# Designing a nanobody against a BON domain-containing protein

The target is a BON domain-containing protein from Chitinophagaceae: MNVLRFKFSLPALLILLFSFQIQSCKQKNNDGEIQTAIATKTQTDPSFAGVNATVKDGIVTLTGQCNDAPCKTNAEQAVKDIKGVKKVVNNITVAPVVVTADDPLKASVNQTLANYQGVQADVQDGVVTLRGEIKKDRLQQLMMDLNALKPKKIDNQLVIK

The starting binder is a nanobody (VHH): QVQLQESGGGLVQAGGSLRLSCTASGRTISTYSMGWFRQAPGKDREFVAAILLDLDLTDNAGSVKGRFTISRDNAKNTVYLQMNSLKPEDTAVYYCAATDSQTMYNPEAYDYWGQGTQVTVSS

Backbone model:
């Protein structure tokens, strides 16, 4: 939407100069400049990963998710330093400290699969998803080995070779 | 939309035998995993035995190894639990369960459950 064009339909030189003077009253709304500055920081600063911002009347509302409390604090401070920001509302959530509920299972699954060429696994939320190919005579042992790790669920998408 | 019905429970003296049956309806279960779980009063539901039907692969809980055997009859859409050398500790409600995953031990992986059949082993 090009608002600047509404004022230029008149041919008289004096009227054009008045239109430019009226445009200087746009100092009330710096939201576009603030939004641009935030977008620039988002591209250059990895501490803004996962953070979204909205700007209204000089008030910046931060949303999204951070991995730790320093991330939330740093994002707020970085936005406060932007010219024209009057207030920051920090609605960033800090992810619960998930001590890697899948990490021990992932490690055990990866160790098990070292003996099974052509088999890949994804582990998420205790669910082991198997992809790739396996020989028929290896499949029983693989399923015994994986079930012994006590996963929450095994989703078998393997193709028998 | 699998419905499971257990049968074969009852009262038996220690050292005796029972055979539990679990018949599935609604769908053919030949590619499912089937399990037996049990729950004694005041205790959590525990794994007893499972079969991965497409692999014909079975396993039993350590407490019942050598005494209980899981088997199947695909033509009848039925899984069995043969329980031998029964002990008073085997007294529980026995549940049949089914899942379309390759999971044996975790009851949370099982999507379909029967109503249960009581097994009571007297000393």
């Amino acid at each position: 939407m090009n608002v600047l064009r509404f004022k230029f339909s008149l041919p008289a030189l004096l009227i054009l100069l008045f239109s430019f003077q009226i445009q200087s009253c746009k100092q009330k709304n710096n939201d576009g400049e603030i939004q641009t500055a935030i977008a620039t920081k988002t591209q250059t600063d990895p501490s803004f990963a996962g953070v979204n911002a909205t700007v209204k009347d000089g008030i910046v509302t931060l949303t999204g998710q951070c991995n730790d409390a320093p991330c939330k604090t740093n994002a707020e401070q970085a936005v406060k330093d932007i010219k024209g920001v009057k207030k920051v509302v920090n609605n960033i959530t800090v992810a619960p400290v998930v001590v890697t509920a899948d990490d021990p299972l992932k490690a055990s699954v990866n160790q098990t699969l070292a003996n099974y060429q052509g088999v890949q696994a994804d582990v998420q939320d205790g669910v082991v998803t198997l992809r790739g190919e396996i020989k028929k005579d290896r499949l029983q042992q693989l399923m015994m080995d994986l079930n012994a790790l006590k996963p929450k669920k095994i989703d078998n998408q393997l193709v028998i070779k | 939309q699998v419905q499971l019905q257990e049968s074969g429970g009852g009262l038996v003296q220690a050292g005796g035998s029972l055979r539990l049956s679990c018949t599935a309806s609604g769908r053919t279960i030949s590619t499912y995993s089937m399990g037996w779980f049990r729950q004694a009063p005041g205790k959590d539901r525990e794994f007893v035995a499972a079969i991965l039907l497409d692999l014909d692969l079975t396993d039993n809980a350590g407490s019942v190894k050598g005494r209980f055997t899981i088997s199947r009859d695909n033509a009848k859409n039925t899984v069995y639990l043969q329980m031998n050398s029964l002990k008073p500790e085997d007294t529980a409600v026995y549940y049949c369960a089914a899942t379309d995953s390759q999971t044996m031990y975790n009851p949370e992986a099982y999507d379909y459950w029967g109503q249960g059949t009581q097994v009571t082993v007297s000393s």

Numbering is sequential along each chain, with no antibody scheme. The binder ends at 123, so every higher number belongs to the target.

The site has two parts. A helix presents hydrophobic Leu139, Met143 and Met144 beside polar Gln140 and Asn147. The following loop and strand carry Lys150, Lys152, Lys153, Ile154 and Asn156. Of the nanobody's three binding loops (CDRs), CDR2 starts against the helix, while CDR3 spans both parts.

Every structure and effect on binding here is computed, not measured. Each candidate is built on the best design so far, called the template, and compared with it.

## Candidate 1

Changing threonine 103 to leucine in CDR3 decreases predicted affinity. Thr103 rests against target Lys153 and hydrogen-bonds to the Ile154 backbone, whereas the variant cannot be placed reliably. Leucine has no hydroxyl to make that bond, a likely reason for the loss. Threonine stays.

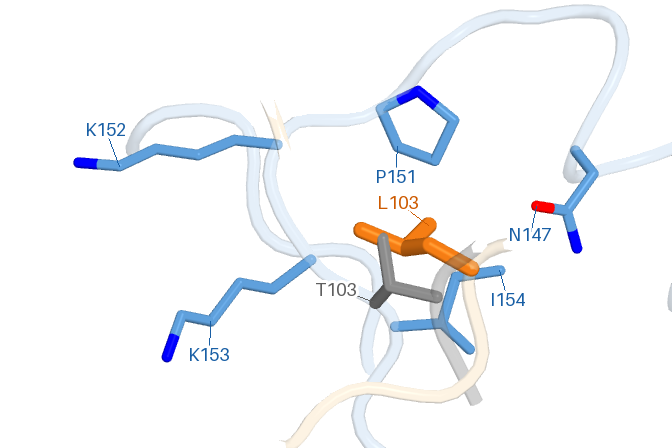
Threonine 103 to leucine, with the old side chain gray, the new one orange, and target residues, including Lys153 and Ile154, blue. The close-ups each come from a single predicted structure, whose polar contacts are dashed; the text goes by what most predictions agree on, which may be fewer bonds.

## Candidate 2

With tyrosine 105 to threonine in CDR3, predicted affinity decreases. Tyr105 lies against target Asn147 and Lys150, and the short threonine probably cannot cover the same surface, although its binding geometry is uncertain. The template is unchanged.

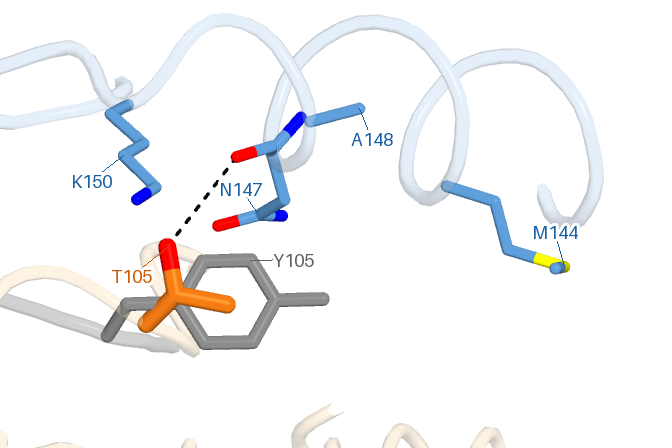
Tyrosine 105 to threonine beside target Asn147 and Lys150.

## Candidate 3

Two CDR2 substitutions, leucine 57 to tyrosine and threonine 58 to proline, increase predicted affinity. Tyr57 keeps leucine's contacts with target Gln140 and Met144, while Pro58 gives up a marginal touch on Met144. The ring may cover the helix better, or proline may stiffen the loop, but their effects cannot be separated. Both enter the template.

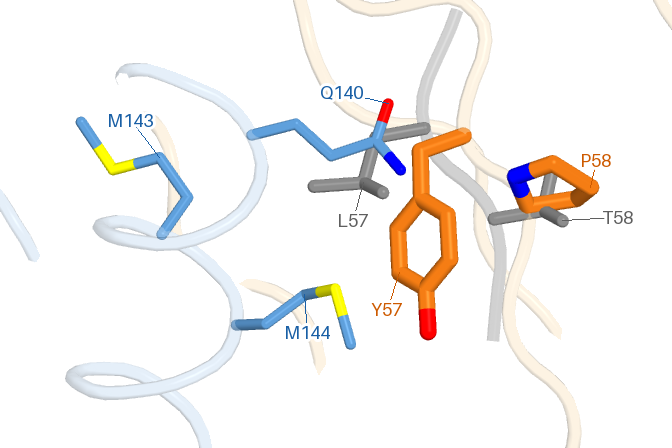
Leucine 57 to tyrosine and threonine 58 to proline near target Gln140, Met143 and Met144.

## Candidate 4

Leucine 55 to alanine in CDR2 accompanies glutamine 102 to tryptophan in CDR3, and predicted affinity increases. Ala55 loses leucine's contacts with target Leu139, Gln140 and Met143. Trp102 keeps glutamine's packing against Met143 and Asn156, adds Leu139 and Ile154, and preserves the hydrogen bonds from its backbone to Asn147 and the Ile154 backbone. Binder Met104 also gains contact with Met144.

The large indole plausibly takes over hydrophobic surface that Leu55 vacates, so the substitutions may cooperate. Both are carried forward.

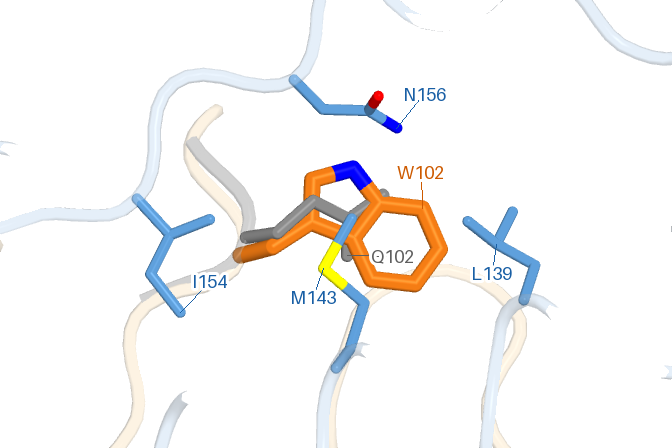
Glutamine 102 to tryptophan among target Leu139, Met143, Ile154 and Asn156.

## Candidate 5

Threonine 31 to asparagine in CDR1 leaves predicted affinity about the same. Neither residue makes a lasting target contact, which fits a neutral exchange of small polar groups. The template keeps Thr31.

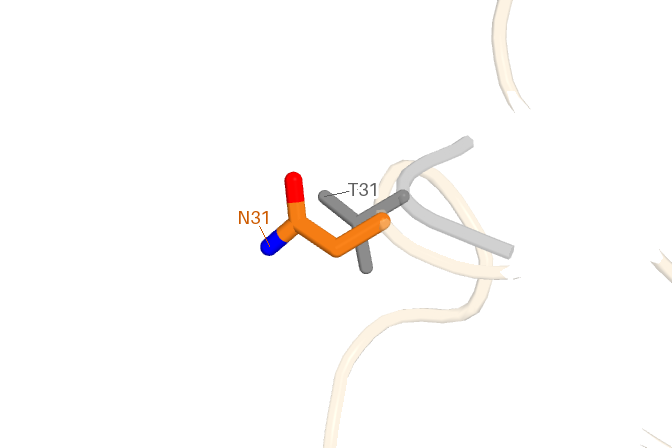
Threonine 31 to asparagine, with no target residue close enough to draw.

## Candidate 6

Pairing tyrosine 57 to lysine with serine 101 to aspartate decreases predicted affinity. In CDR3, Asp101 still lies against target Lys153 and adds a salt bridge to it. However, Lys57 loses tyrosine's contact with Gln140, binder Trp102 loses its backbone bond to Ile154, and binder Ala109 leaves Lys153. The new charge pair apparently fails to repay these losses, and neither substitution is kept.

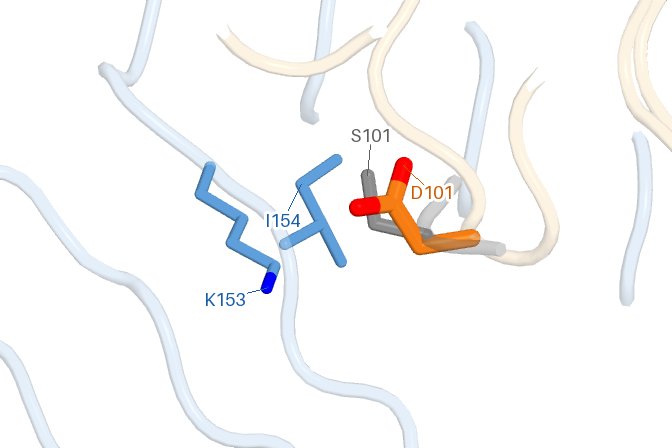
Serine 101 to aspartate beside target Lys153 and Ile154.

## Candidate 7

On changing leucine 53 to glycine in CDR2, predicted affinity increases. Neither residue steadily touches the target, but binder Tyr57 now reaches Leu139 as well as Gln140. The effect is probably indirect: glycine's small size and backbone freedom may let the loop settle against the helix. Gly53 joins the template.

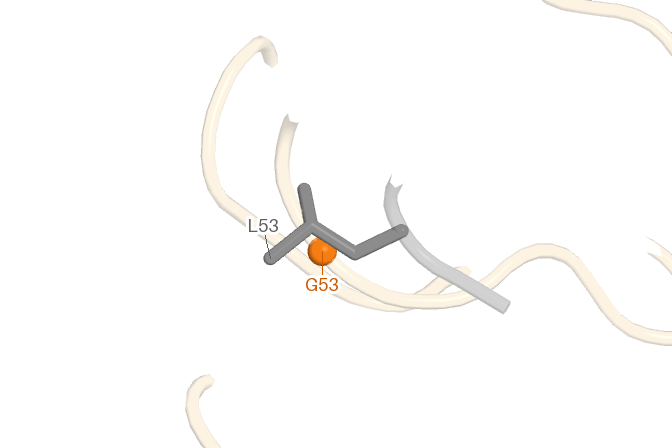
Leucine 53 to glycine, with no target residue near enough to show.

## Candidate 8

Tyrosine 57 to phenylalanine plus tryptophan 102 to phenylalanine decreases predicted affinity sharply. Position 57 keeps target Gln140 but trades Leu139 for Met144, which binder Met104 no longer touches. Phe102 retains all of tryptophan's partners, though its smaller ring may fit them less closely. These modest shifts do not fully explain so large a loss. The template stands.

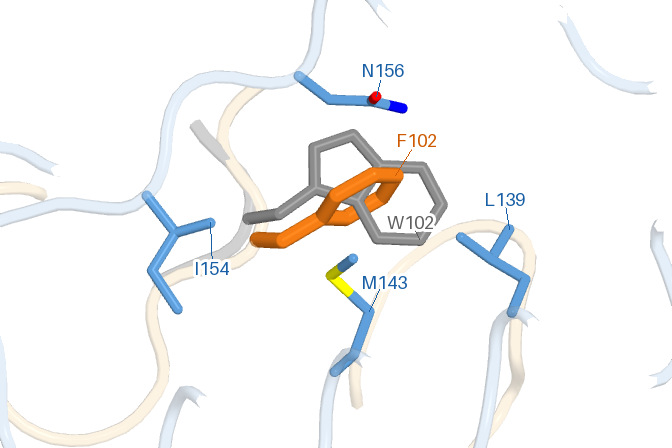
Tryptophan 102 to phenylalanine among target Leu139, Met143, Ile154 and Asn156.

## Candidate 9

Here tryptophan 102 to phenylalanine comes with asparagine 106 to aspartate, and predicted affinity decreases greatly. In the template's CDR3, Asn106 hydrogen-bonds to the backbone of target Lys152. Aspartate lacks the amide donor and might break that bond, but the variant has no dependable placement, and Phe102 could also be responsible. Both are dropped.

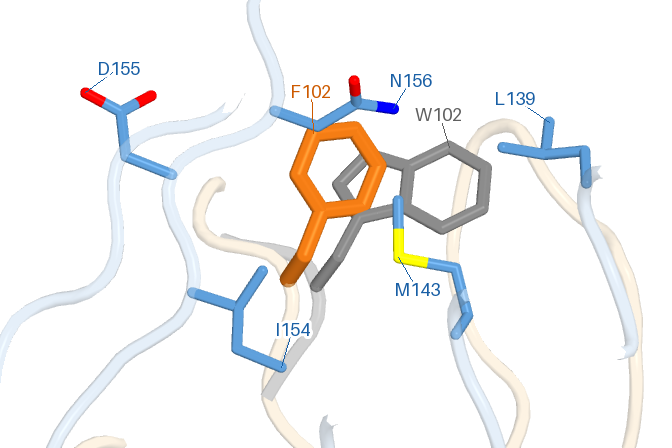
Tryptophan 102 to phenylalanine, laid onto the template's pose near target Leu139, Met143 and Ile154.

## Candidate 10

The single substitution serine 101 to asparagine decreases predicted affinity. Both residues sit against target Lys153, so the contacts offer no explanation. Room beside the strand may be limited, and the smaller serine stays.

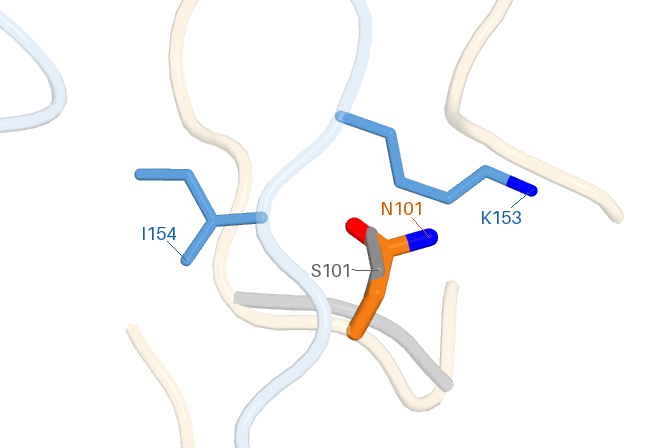
Serine 101 to asparagine next to target Lys153 and Ile154.

## Candidate 11

With tyrosine 57 to leucine and tryptophan 102 to glutamate, predicted affinity is essentially unchanged. Both positions lose target Leu139, but Glu102 keeps tryptophan's other partners and both backbone hydrogen bonds. Leu57 touches Gln140 and Met144, while binder Met104 loses Met144.

CDR2 appears to compensate: Leu52 meets target Met143, Ala55 meets Leu139, and Asp54 hydrogen-bonds to Asn156. Aromatic rings at 57 and 102 are thus not the only workable arrangement, but without a gain the template remains.

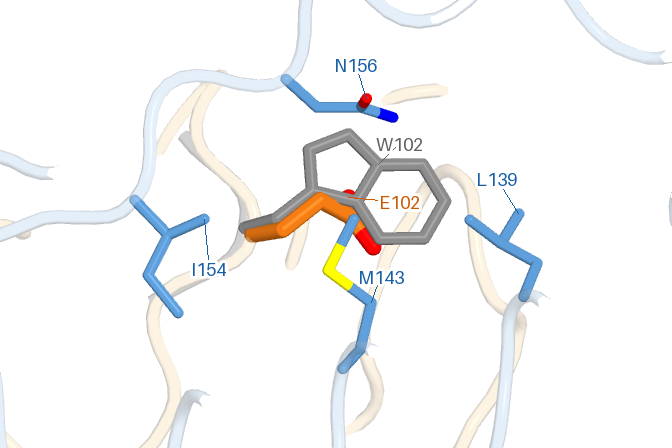
Tryptophan 102 to glutamate among target Leu139, Met143, Ile154 and Asn156.

## Candidate 12

Combining tryptophan 102 to phenylalanine with threonine 103 to glycine brings a large decrease in predicted affinity. No convincing bound arrangement emerges. Glycine removes the side chain that touches target Lys153 and bonds to Ile154, while phenylalanine offers less surface to Leu139 and Met143. Either could contribute, and neither is retained.

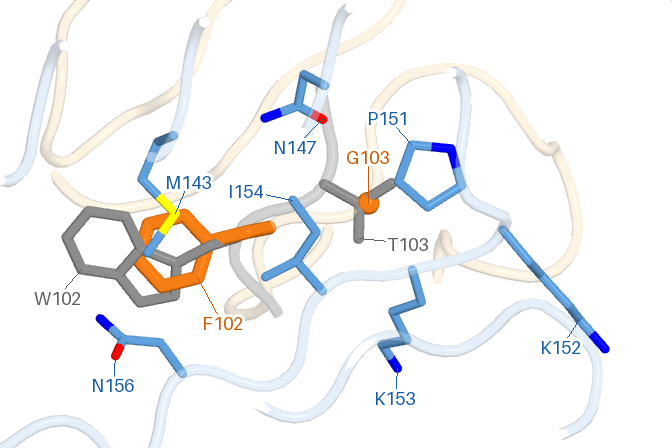
Tryptophan 102 to phenylalanine and threonine 103 to glycine near target Met143, Lys153 and Ile154.

## Candidate 13

After tyrosine 105 to histidine and asparagine 106 to phenylalanine, predicted affinity decreases steeply. The template uses these residues to contact target Asn147 and Lys150 and to bond to the Lys152 backbone. The variant's contacts are unresolved, but a smaller ring and a missing amide could together loosen the hold on this loop. The pair is discarded.

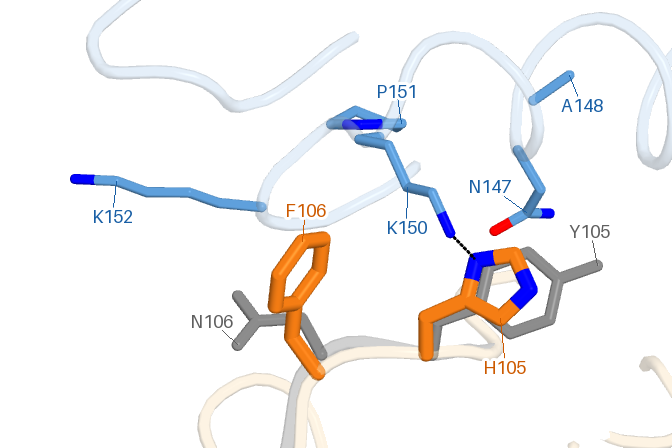
Tyrosine 105 to histidine and asparagine 106 to phenylalanine near target Asn147, Lys150 and Lys152.

## Candidate 14

Threonine 103 to isoleucine, together with asparagine 106 to tyrosine, strongly decreases predicted affinity. Ile103 touches target Lys153 and Ile154, and Tyr106 touches Lys150, but both side-chain hydrogen bonds to the target backbone disappear. Binder Met104 also loses its packing against Asn147, and Tyr105 leaves Lys150.

Binder Ser101 gains a bond to the Ile154 backbone and Asp111 a salt bridge to Lys153, yet these seem poor replacements for the original network. The template is kept.

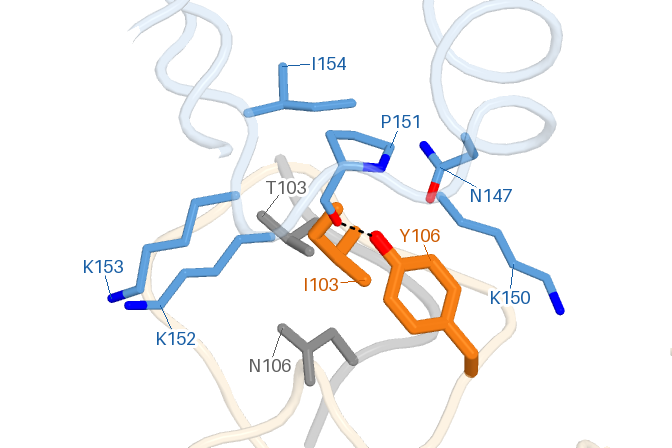
Threonine 103 to isoleucine and asparagine 106 to tyrosine along target Lys150 through Ile154.

## Candidate 15

In CDR2, leucine 52 to phenylalanine and tyrosine 57 to leucine decrease predicted affinity greatly. Leu52 only grazes target Met143, Met144 and Asn147, while Tyr57 rests on Leu139 and Gln140. The variant has no reliable placement. Because Leu57 is tolerated in candidate 11, crowding by Phe52 is plausible, though the differing backgrounds prevent a firm assignment. Neither is adopted.

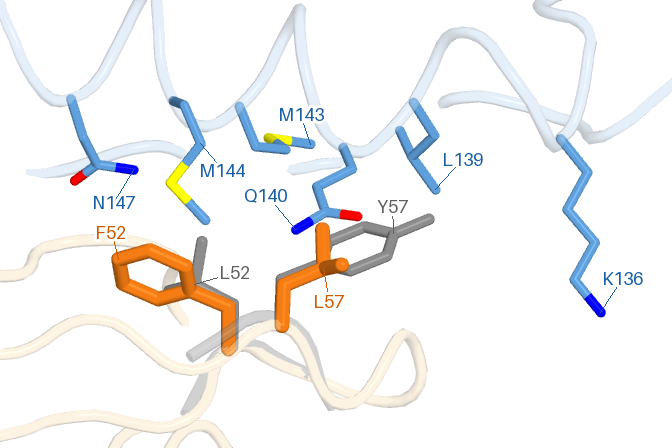
Leucine 52 to phenylalanine and tyrosine 57 to leucine, laid onto the template's pose near target Leu139, Gln140 and Met143.

## Candidate 16

Tyrosine 57 to methionine and methionine 104 to leucine produce a large decrease in predicted affinity. Met57 keeps target Leu139 and Gln140 and adds Met143, Leu104 preserves the contacts with Met144 and Asn147, and binder Asp59 gains Met144. The contacts therefore do not explain the result, a reminder that touching more residues need not mean fitting better. The template stays.

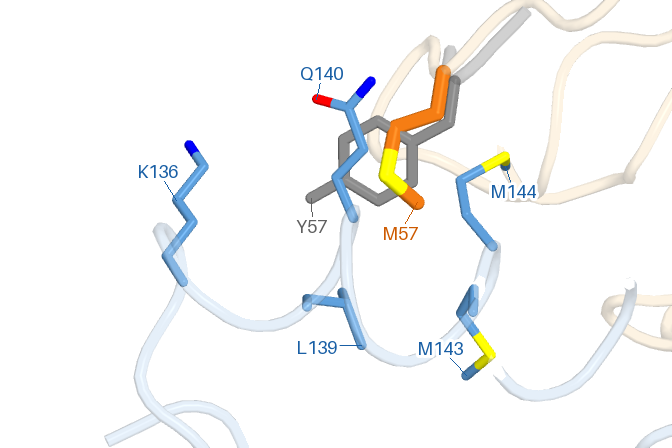
Tyrosine 57 to methionine beside target Leu139, Gln140 and Met143.

## Candidate 17

With leucine 52 to arginine and tyrosine 57 to serine, predicted affinity decreases sharply. The modelled complex is too uncertain to read. Arginine would bring a charge near the target methionines that Leu52 brushes, and serine is probably too short to replace tyrosine against Leu139 and Gln140. Both are set aside.

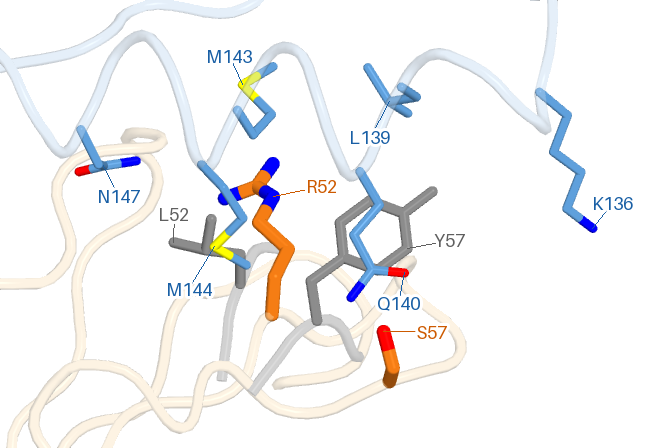
Leucine 52 to arginine and tyrosine 57 to serine, laid onto the template's pose near target Leu139, Gln140, Met143 and Met144.

## The final design

The best design overall is candidate 7: QVQLQESGGGLVQAGGSLRLSCTASGRTISTYSMGWFRQAPGKDREFVAAILGDADYPDNAGSVKGRFTISRDNAKNTVYLQMNSLKPEDTAVYYCAATDSWTMYNPEAYDYWGQGTQVTVSS

It carries Gly53, Ala55, Tyr57, Pro58 and Trp102. Its predicted affinity is far higher than that of the starting nanobody, and its interface is modelled with confidence.

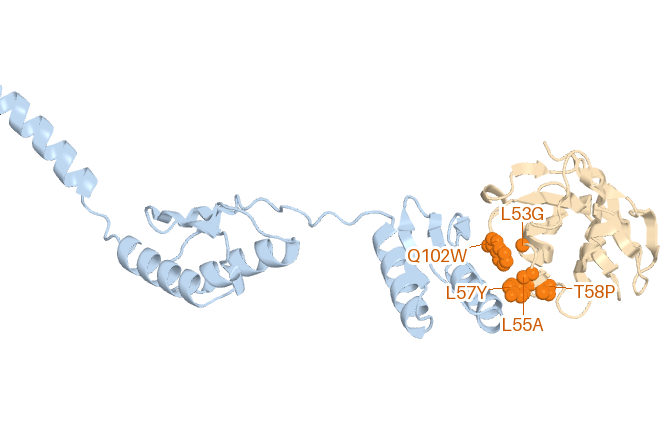
The final complex, with the target pale blue, the binder pale orange, and side chains that differ from the start as orange spheres.

## What this target wants from a binder

The predictions favor a CDR3 that hydrogen-bonds to the target backbone, through the main chain at 102 and the short polar side chains of Thr103 and Asn106. Around these, they favor small Ser101 and Ala109 against Lys153, Met104 against Met144 and Asn147, and a tyrosine ring at 105 against Asn147 and Lys150.

Toward the helix, the preferred combination is Trp102 bridging to the strand and Tyr57 over Leu139 and Gln140, in a CDR2 carrying Gly53, Ala55 and Pro58. Leu57 with Glu102 is a comparable alternative.

The predictions disfavor replacing Thr103, shrinking Tyr105 or enlarging Ser101. On the evidence of paired substitutions only, they also disfavor phenylalanine at 102, replacing Asn106, and bulky or charged residues at 52. Although the site is rich in lysine, neither candidate that gains a salt bridge to Lys153 while losing established hydrogen bonds improves predicted affinity.